Scientist: Which surface of the target does this antibody Fv cover?

The target is YwzG, a putative DNA-binding protein from Chloroflexota: MTKINRELMKGSIELILLAVLEHEPMYGYQIAKEVKASSRQILQLKEGSLYPALHRLEQAGLVVSTWQTRDDGAPRRYYRLTPLGREEVKARRAEWQTFTSAVEGVLRHA

The starting design is: VH: EVQLVQSGAEVKKPGSSVKVSCKASGGNFRLWAISWVRQAPGQGLEWMGGIIPMDLKTNYAQKFQGRVTITADESTSTAYMELSSLRSEDTAVYYCARIKLEDDGDYGALDSWGQGTLVTVSS VL: NFMLTQPHSVSESPGKTVTISCTRSSGSIGDNDVYWYQQRPGSAPTTVIYRDDKRPSGVPDRFSGSIDSSSNSASLTISGLKTEDEADYYCQSDGDDEWILVFGGGTKLTVL

This is the structural model for those sequences.
């Protein structure tokens, strides 16, 4: 199985979290499962990356969280995008597309 | 400095339960993971399970599944481990230890340990 | 999941170098980070190596860690042995599943 370079993951994790939360609020484990499924099992967010990143996004006002009880009776902290977070994911997605296109151009035949 | 202070030693009878506390200070408890590791006399370290207080996510070693319950209270910066249906083989020193969650993709080291709590199970 | 196997004991003279192995039973040693802990008698463990080869602040540079993919093992190397290095040493890695920690069986280092 392909293992993504640690530094590349660090640079991408906030964009990935913002993108996953665009459609619905999720709790931490649910986010990790969705990222893994959406990346065809390649991206496996471990707790050591996931929770510090969610904390930074919350401190920046891009997400908020609330405690909610799931159907199984266990409380979970659900994260959702703020309006500022929705603007930020659009900006970061555009920046990512520009960057990756530029790098691919160099790698192919600069 | 980060400190983890555990509750005192306990003597228990077989079949009973024990609940050990682990109070944290000197850091941001929200960004930690707390593990419980035990060590029987003359034996090695054995991971029992852990919790991430930020969302109360727990994981347990298969050997202890069904007998161990790990909880945390962010407001008091305290984690707890309860082990039920005690047997003499459960006589051990029980440690809590913290992983500082870092922006590096893995969990990190158990870099701060409590002083240990001796639990003796005897008839 | 997998097991981490360490020698039960090793010994060496002061000033010499010792290497403690940690062999992973299945999967690749490189799949997860490896950590090393030192435990002196009567004390809680302390970290001497994290993420395969990094030293926490305060750990002497005579402690080093390495990974050998060909033998599927990690190693802790202690050079310039001192009598204060006499302790039990444990390797630890994360499991393949969610957050599960796997410890090696421990190695007693005697400095003669």

Colleague: It covers several helices and the neighbouring strands and loops. The structures and effects I describe come from computation, not from experiment. Numbering is sequential along each chain. Binder residues carry VH or VL, and all others are the target's. Each mutant is built on and compared with the parent, the best design so far.

Scientist: In CDR-H3, VH D106 forms salt bridges with R6 and K46, while VH Y107 rests against E47 and hydrogen-bonds to it. What do VH D106Q and VH Y107H do to binding?

Colleague: Nothing notable; predicted binding holds steady, and the parent stays. Glutamine gives up the salt bridges, but histidine keeps both interactions with E47, suggesting that another polar ring can serve there.

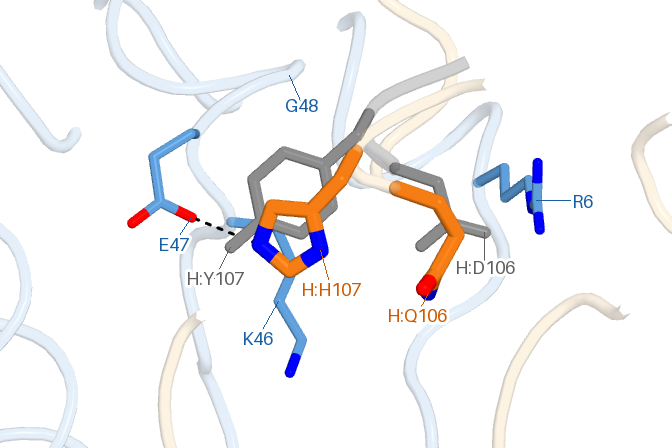
VH D106Q and VH Y107H near R6, K46, E47 and G48, with old side chains gray, new ones orange and target residues blue. These views use one predicted model apiece and draw its polar contacts as dashes; the discussion ignores those that don't recur across predictions.

Scientist: VH I52 in CDR-H2 lies against E47 and Y51, and VH E102 in CDR-H3 grazes G48, S49 and P52. Where does a mutant with VH I52F and VH E102D stand?

Colleague: Far ahead in predicted binding, so it becomes the parent. Phenylalanine keeps the same partners, and aspartate only brushes P52. VH D106 gains a backbone hydrogen bond with G48, and VH Y107 and VL D96 engage K46. The ring may fill the space beside Y51 better, though neither mutation is isolated.

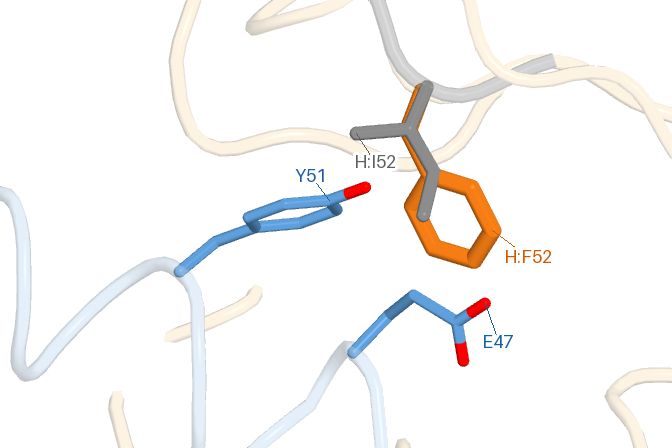
VH I52F beside E47 and Y51.

Scientist: In CDR-H2, VH L56 contacts W67, and VH K57 forms a salt bridge with E47. What would you expect from VH L56F with VH K57Y?

Colleague: Expect weaker binding, likely. Phenylalanine reaches W67 and P75, and tyrosine meets Y29 and E47. In this parent, the added packing may not repay the lost salt bridge.

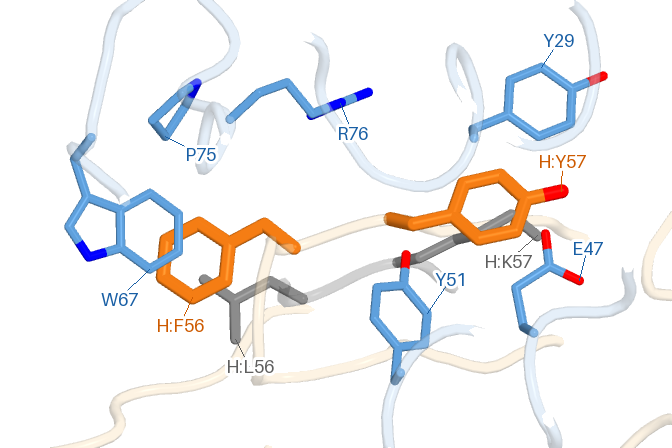
VH L56F and VH K57Y near Y29, E47, W67 and P75.

Scientist: VH G105 in CDR-H3 skims R6, G48 and S49, and VH Y107 lies along K46, E47 and G48. What do VH G105T and VH Y107F do?

Colleague: They weaken predicted binding. Threonine just reaches R6, while phenylalanine loses the E47 hydrogen bond and most of the packing. The missing hydroxyl is a plausible cause, but threonine could also constrain the loop.

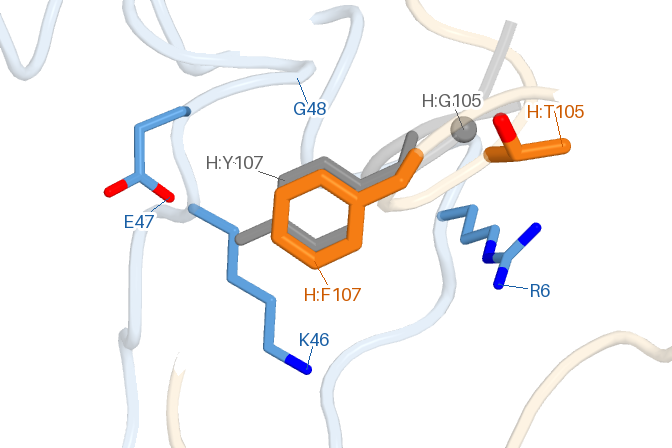
VH G105T and VH Y107F with R6, K46, E47 and G48.

Scientist: In the same loop, VH L101 sits against Y51 and P52, and VH D104 lightly touches R6 and K10. Where do VH L101I and VH D104G leave the design?

Colleague: Far behind the parent in the predictions. Isoleucine still meets Y51 and P52 and adds G48, and glycine stays peripheral, so the contacts don't explain it. Glycine might loosen the loop, or isoleucine's branching might fit poorly.

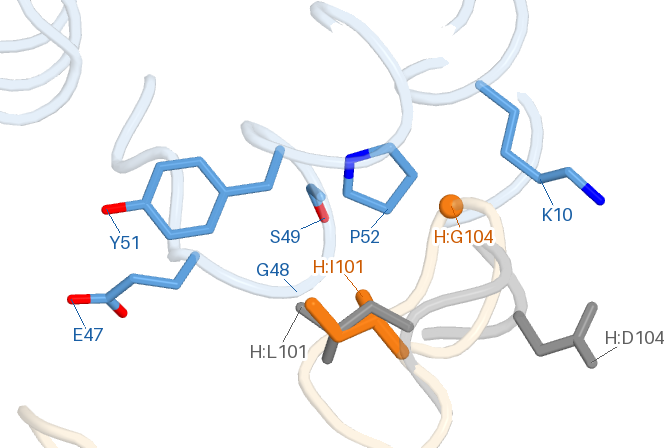
VH L101I and VH D104G near K10, G48, Y51 and P52.

Scientist: VH M54 in CDR-H2 nestles against Y51 and Y79, with its backbone hydrogen-bonded to R77. VH G105 makes only glancing contacts. What would you expect from VH M54W with VH G105R?

Colleague: Expect much weaker binding. No reliable bound arrangement emerges, so the new contacts are unknown. Tryptophan may be too bulky, or arginine may be repelled by R6.

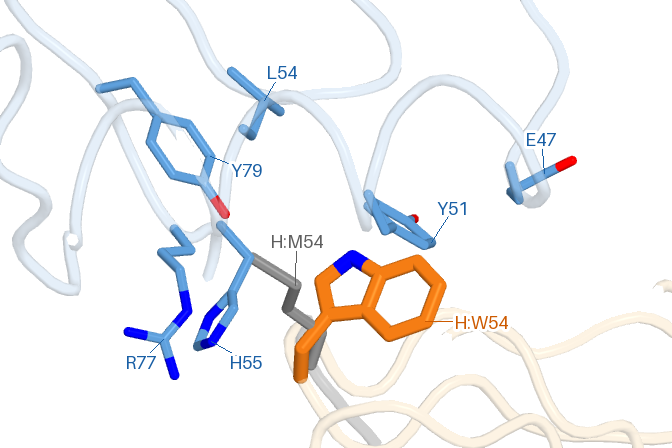
VH M54W laid onto the parent's pose, with Y51, L54, H55, R77 and Y79.

Scientist: VL R51 in CDR-L2 is close to the similarly charged R6, which VH D104 grazes along with K10. What do VH D104G and VL R51K do?

Colleague: They greatly weaken predicted binding, and the binder shifts position. Lysine finds no lasting contact, and glycine only brushes K10. Both mutants containing VH D104G fare badly, hinting that the aspartate supports the loop's shape or complements nearby positive charge.

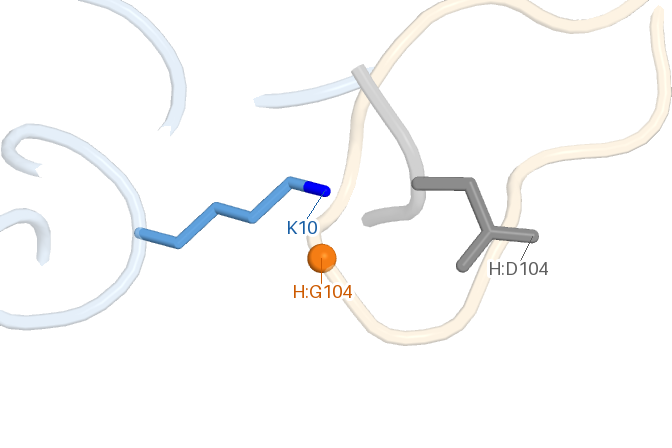
VH D104G near K10, with the parent laid onto the new pose.

Scientist: VH Y107 hydrogen-bonds to E47, while VL N32 in CDR-L1 has no stable contact in this parent. Where does VH Y107D with VL N32T stand?

Colleague: Behind the parent, as modelled. Aspartate contacts K46 and hydrogen-bonds to the G48 backbone, but puts negative charge beside E47. Threonine grazes K3. The salt bridges from VH K57 to E47 and VH D106 to K46 disappear, so repulsion may be unsettling this patch.

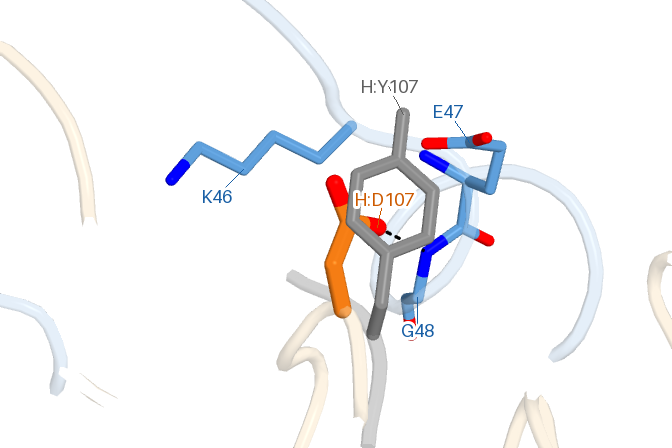
VH Y107D beside K46, E47 and G48.

Scientist: VH R30 in CDR-H1 lies near another positive residue, R77, and VH L56 rests on W67. What would you expect from VH R30E with VH L56W?

Colleague: Expect far weaker binding. Glutamate forms a salt bridge with R77, and tryptophan covers W67 and P75, yet the backbone hydrogen bonds from VH D106 to G48 and VL D96 to K46 are lost. The local gains may come at the expense of fit elsewhere.

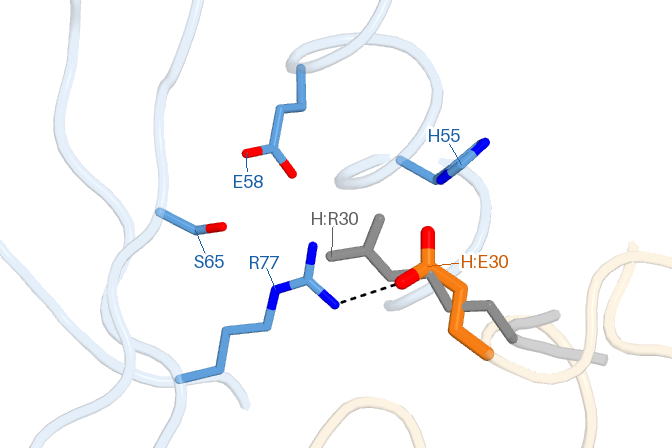
VH R30E with H55, E58, S65 and R77.

Scientist: With VH R30 near R77, its neighbour VH L31 leans on Y51 and H55. What do VH R30K and VH L31T do?

Colleague: They weaken computed binding. Lysine leaves positive charge near R77, and threonine keeps H55 but loses Y51. Reduced hydrophobic contact is a possible reason.

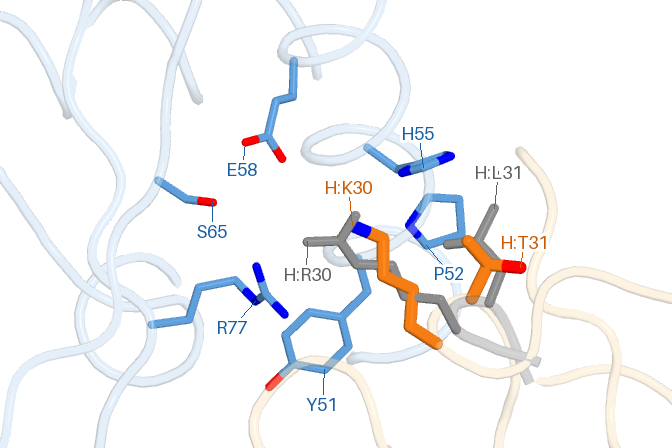
VH R30K and VH L31T near Y51, H55, E58 and R77.

Scientist: VH F52 contacts E47 and Y51, and VH Y107 spans K46 to G48. Where does VH F52Y with VH Y107Q stand?

Colleague: Behind the parent in predicted binding. The new tyrosine hydrogen-bonds to E47, but glutamine hardly reaches it. VH D106 trades its bonds with K46 and G48 for a salt bridge with R6. Taken together, the mutants at VH position 107 suggest a preference for a ring that can hydrogen-bond.

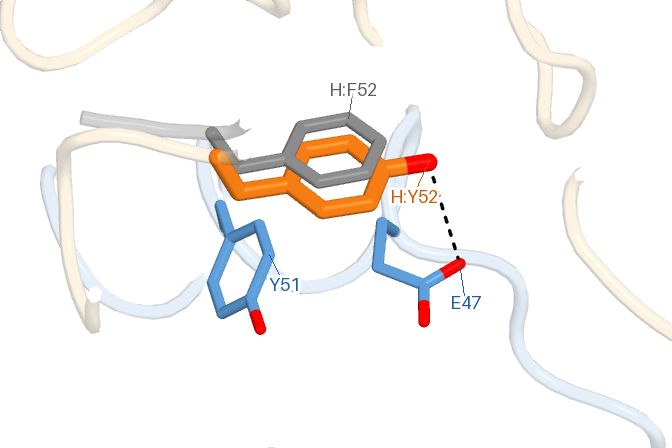
VH F52Y beside E47 and Y51.

Scientist: VH K57 pairs with E47, while VL I100 in CDR-L3 has no consistent target contact. What would you expect from VH K57Y with VL I100K?

Colleague: Expect stronger binding, probably, and this becomes the parent. Tyrosine now lies against Y27, Y29 and R76. VH D55 gains hydrogen bonds to the G28 and R77 backbones, and VH M54 reaches L54, although VH D106 lets go of K46 and G48. CDR-H2 seems better seated. The lysine makes no steady contact but could contribute indirectly.

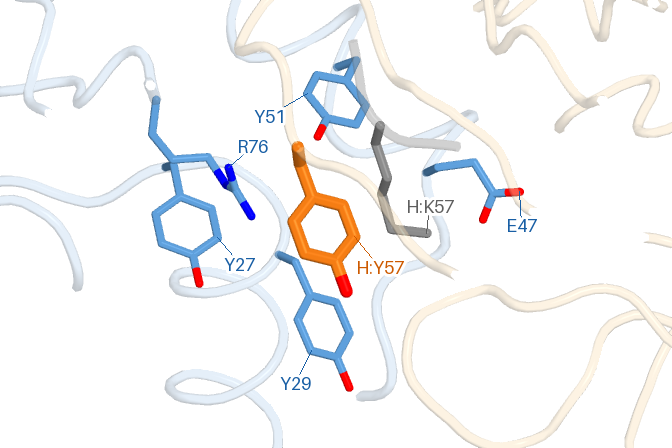
VH K57Y with Y27, Y29, E47 and R76.

Scientist: VH L101 now contacts E47, G48, Y51 and P52, and VL D31 in CDR-L1 skims M1 and K3. What do VH L101G and VL D31T do?

Colleague: They sharply weaken predicted binding. Glycine merely brushes G48, and threonine makes only faint contacts. New salt bridges from VL to K3 and K46 appear, but VH D55 and VH E74 lose bonds with R77. Removing leucine probably leaves a hollow in the interface.

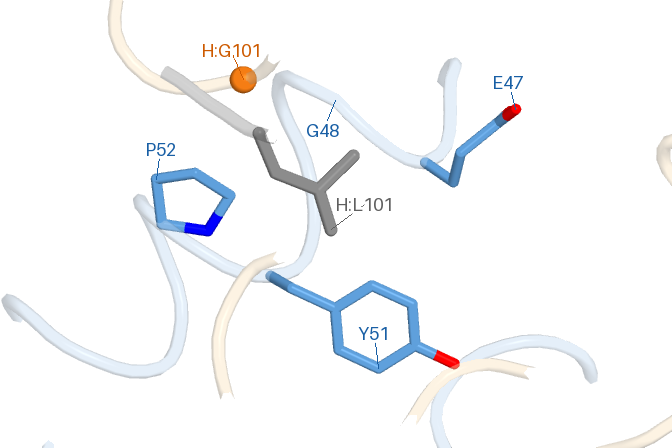
VH L101G with E47, G48, Y51 and P52.

Scientist: VH L56 now touches W67 and P75, and VL N32 has no steady partner. Where does VH L56F with VL N32D stand?

Colleague: Ahead of the parent in predicted binding, so both are kept. Phenylalanine retains those contacts, and its backbone hydrogen-bonds to R76. VL D32 forms a salt bridge with K46, and VL D33 gains one with R6, so charge pairing plausibly helps. VH F56 and VH Y57 fell behind as a pair earlier, which suggests that the accompanying VL mutations matter.

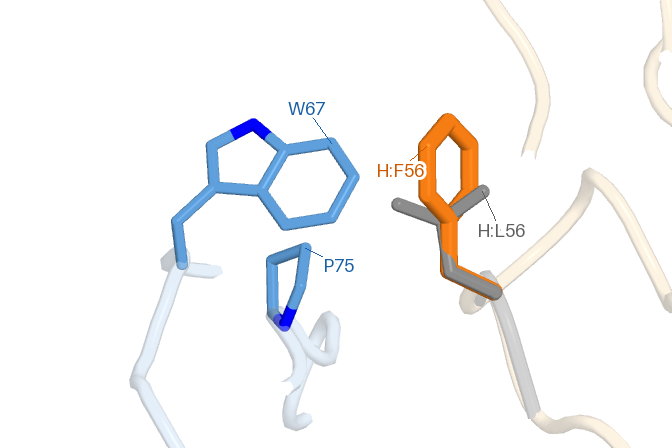
VH L56F beside W67 and P75.

Scientist: Which design is best overall?

Colleague: That one, predicted to bind far better than the start, with a confidently modelled interface. It carries VH I52F, VH L56F, VH K57Y, VH E102D, VL N32D and VL I100K: VH: EVQLVQSGAEVKKPGSSVKVSCKASGGNFRLWAISWVRQAPGQGLEWMGGIFPMDFYTNYAQKFQGRVTITADESTSTAYMELSSLRSEDTAVYYCARIKLDDDGDYGALDSWGQGTLVTVSS VL: NFMLTQPHSVSESPGKTVTISCTRSSGSIGDDDVYWYQQRPGSAPTTVIYRDDKRPSGVPDRFSGSIDSSSNSASLTISGLKTEDEADYYCQSDGDDEWKLVFGGGTKLTVL

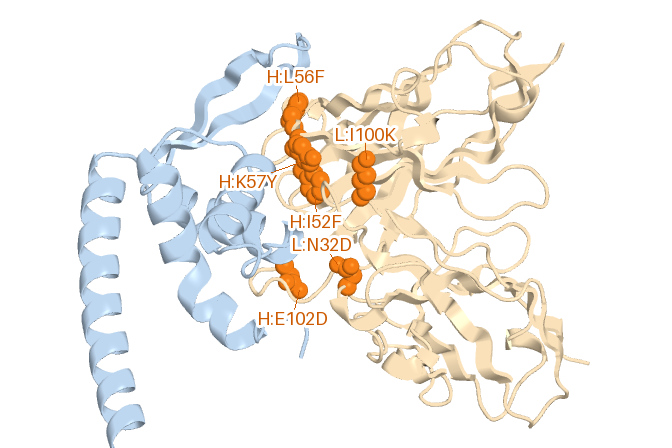
The whole final complex, with the target pale blue, the binder pale orange and side chains that differ from the start as orange spheres.

Scientist: What does this target want from a binder?

Colleague: The predictions favor hydrophobic side chains around Y51 and H55, supplied by VH L31, VH F52, VH M54 and VH L101, with VL W99 also reaching Y51. They favor VH D55 hydrogen-bonding to Y51 and the target backbone and, alongside the VL changes, aromatic rings at VH 56 against W67 and P75 and at VH 57 against Y27 and Y29. Acidic residues such as VL D32, VL D33 and VH D106 suit the basic patch of K3, R6 and K46.

Since the mutations come in pairs, individual preferences remain inferences. Still, the predictions argue against glycine at VH 101 or VH 104, against adding bulk at VH 54 and VH 105 together, and against giving up the polar ring at VH 107, at least in the earlier parent. A new salt bridge or hydrogen bond seems to help only when the surrounding fit survives.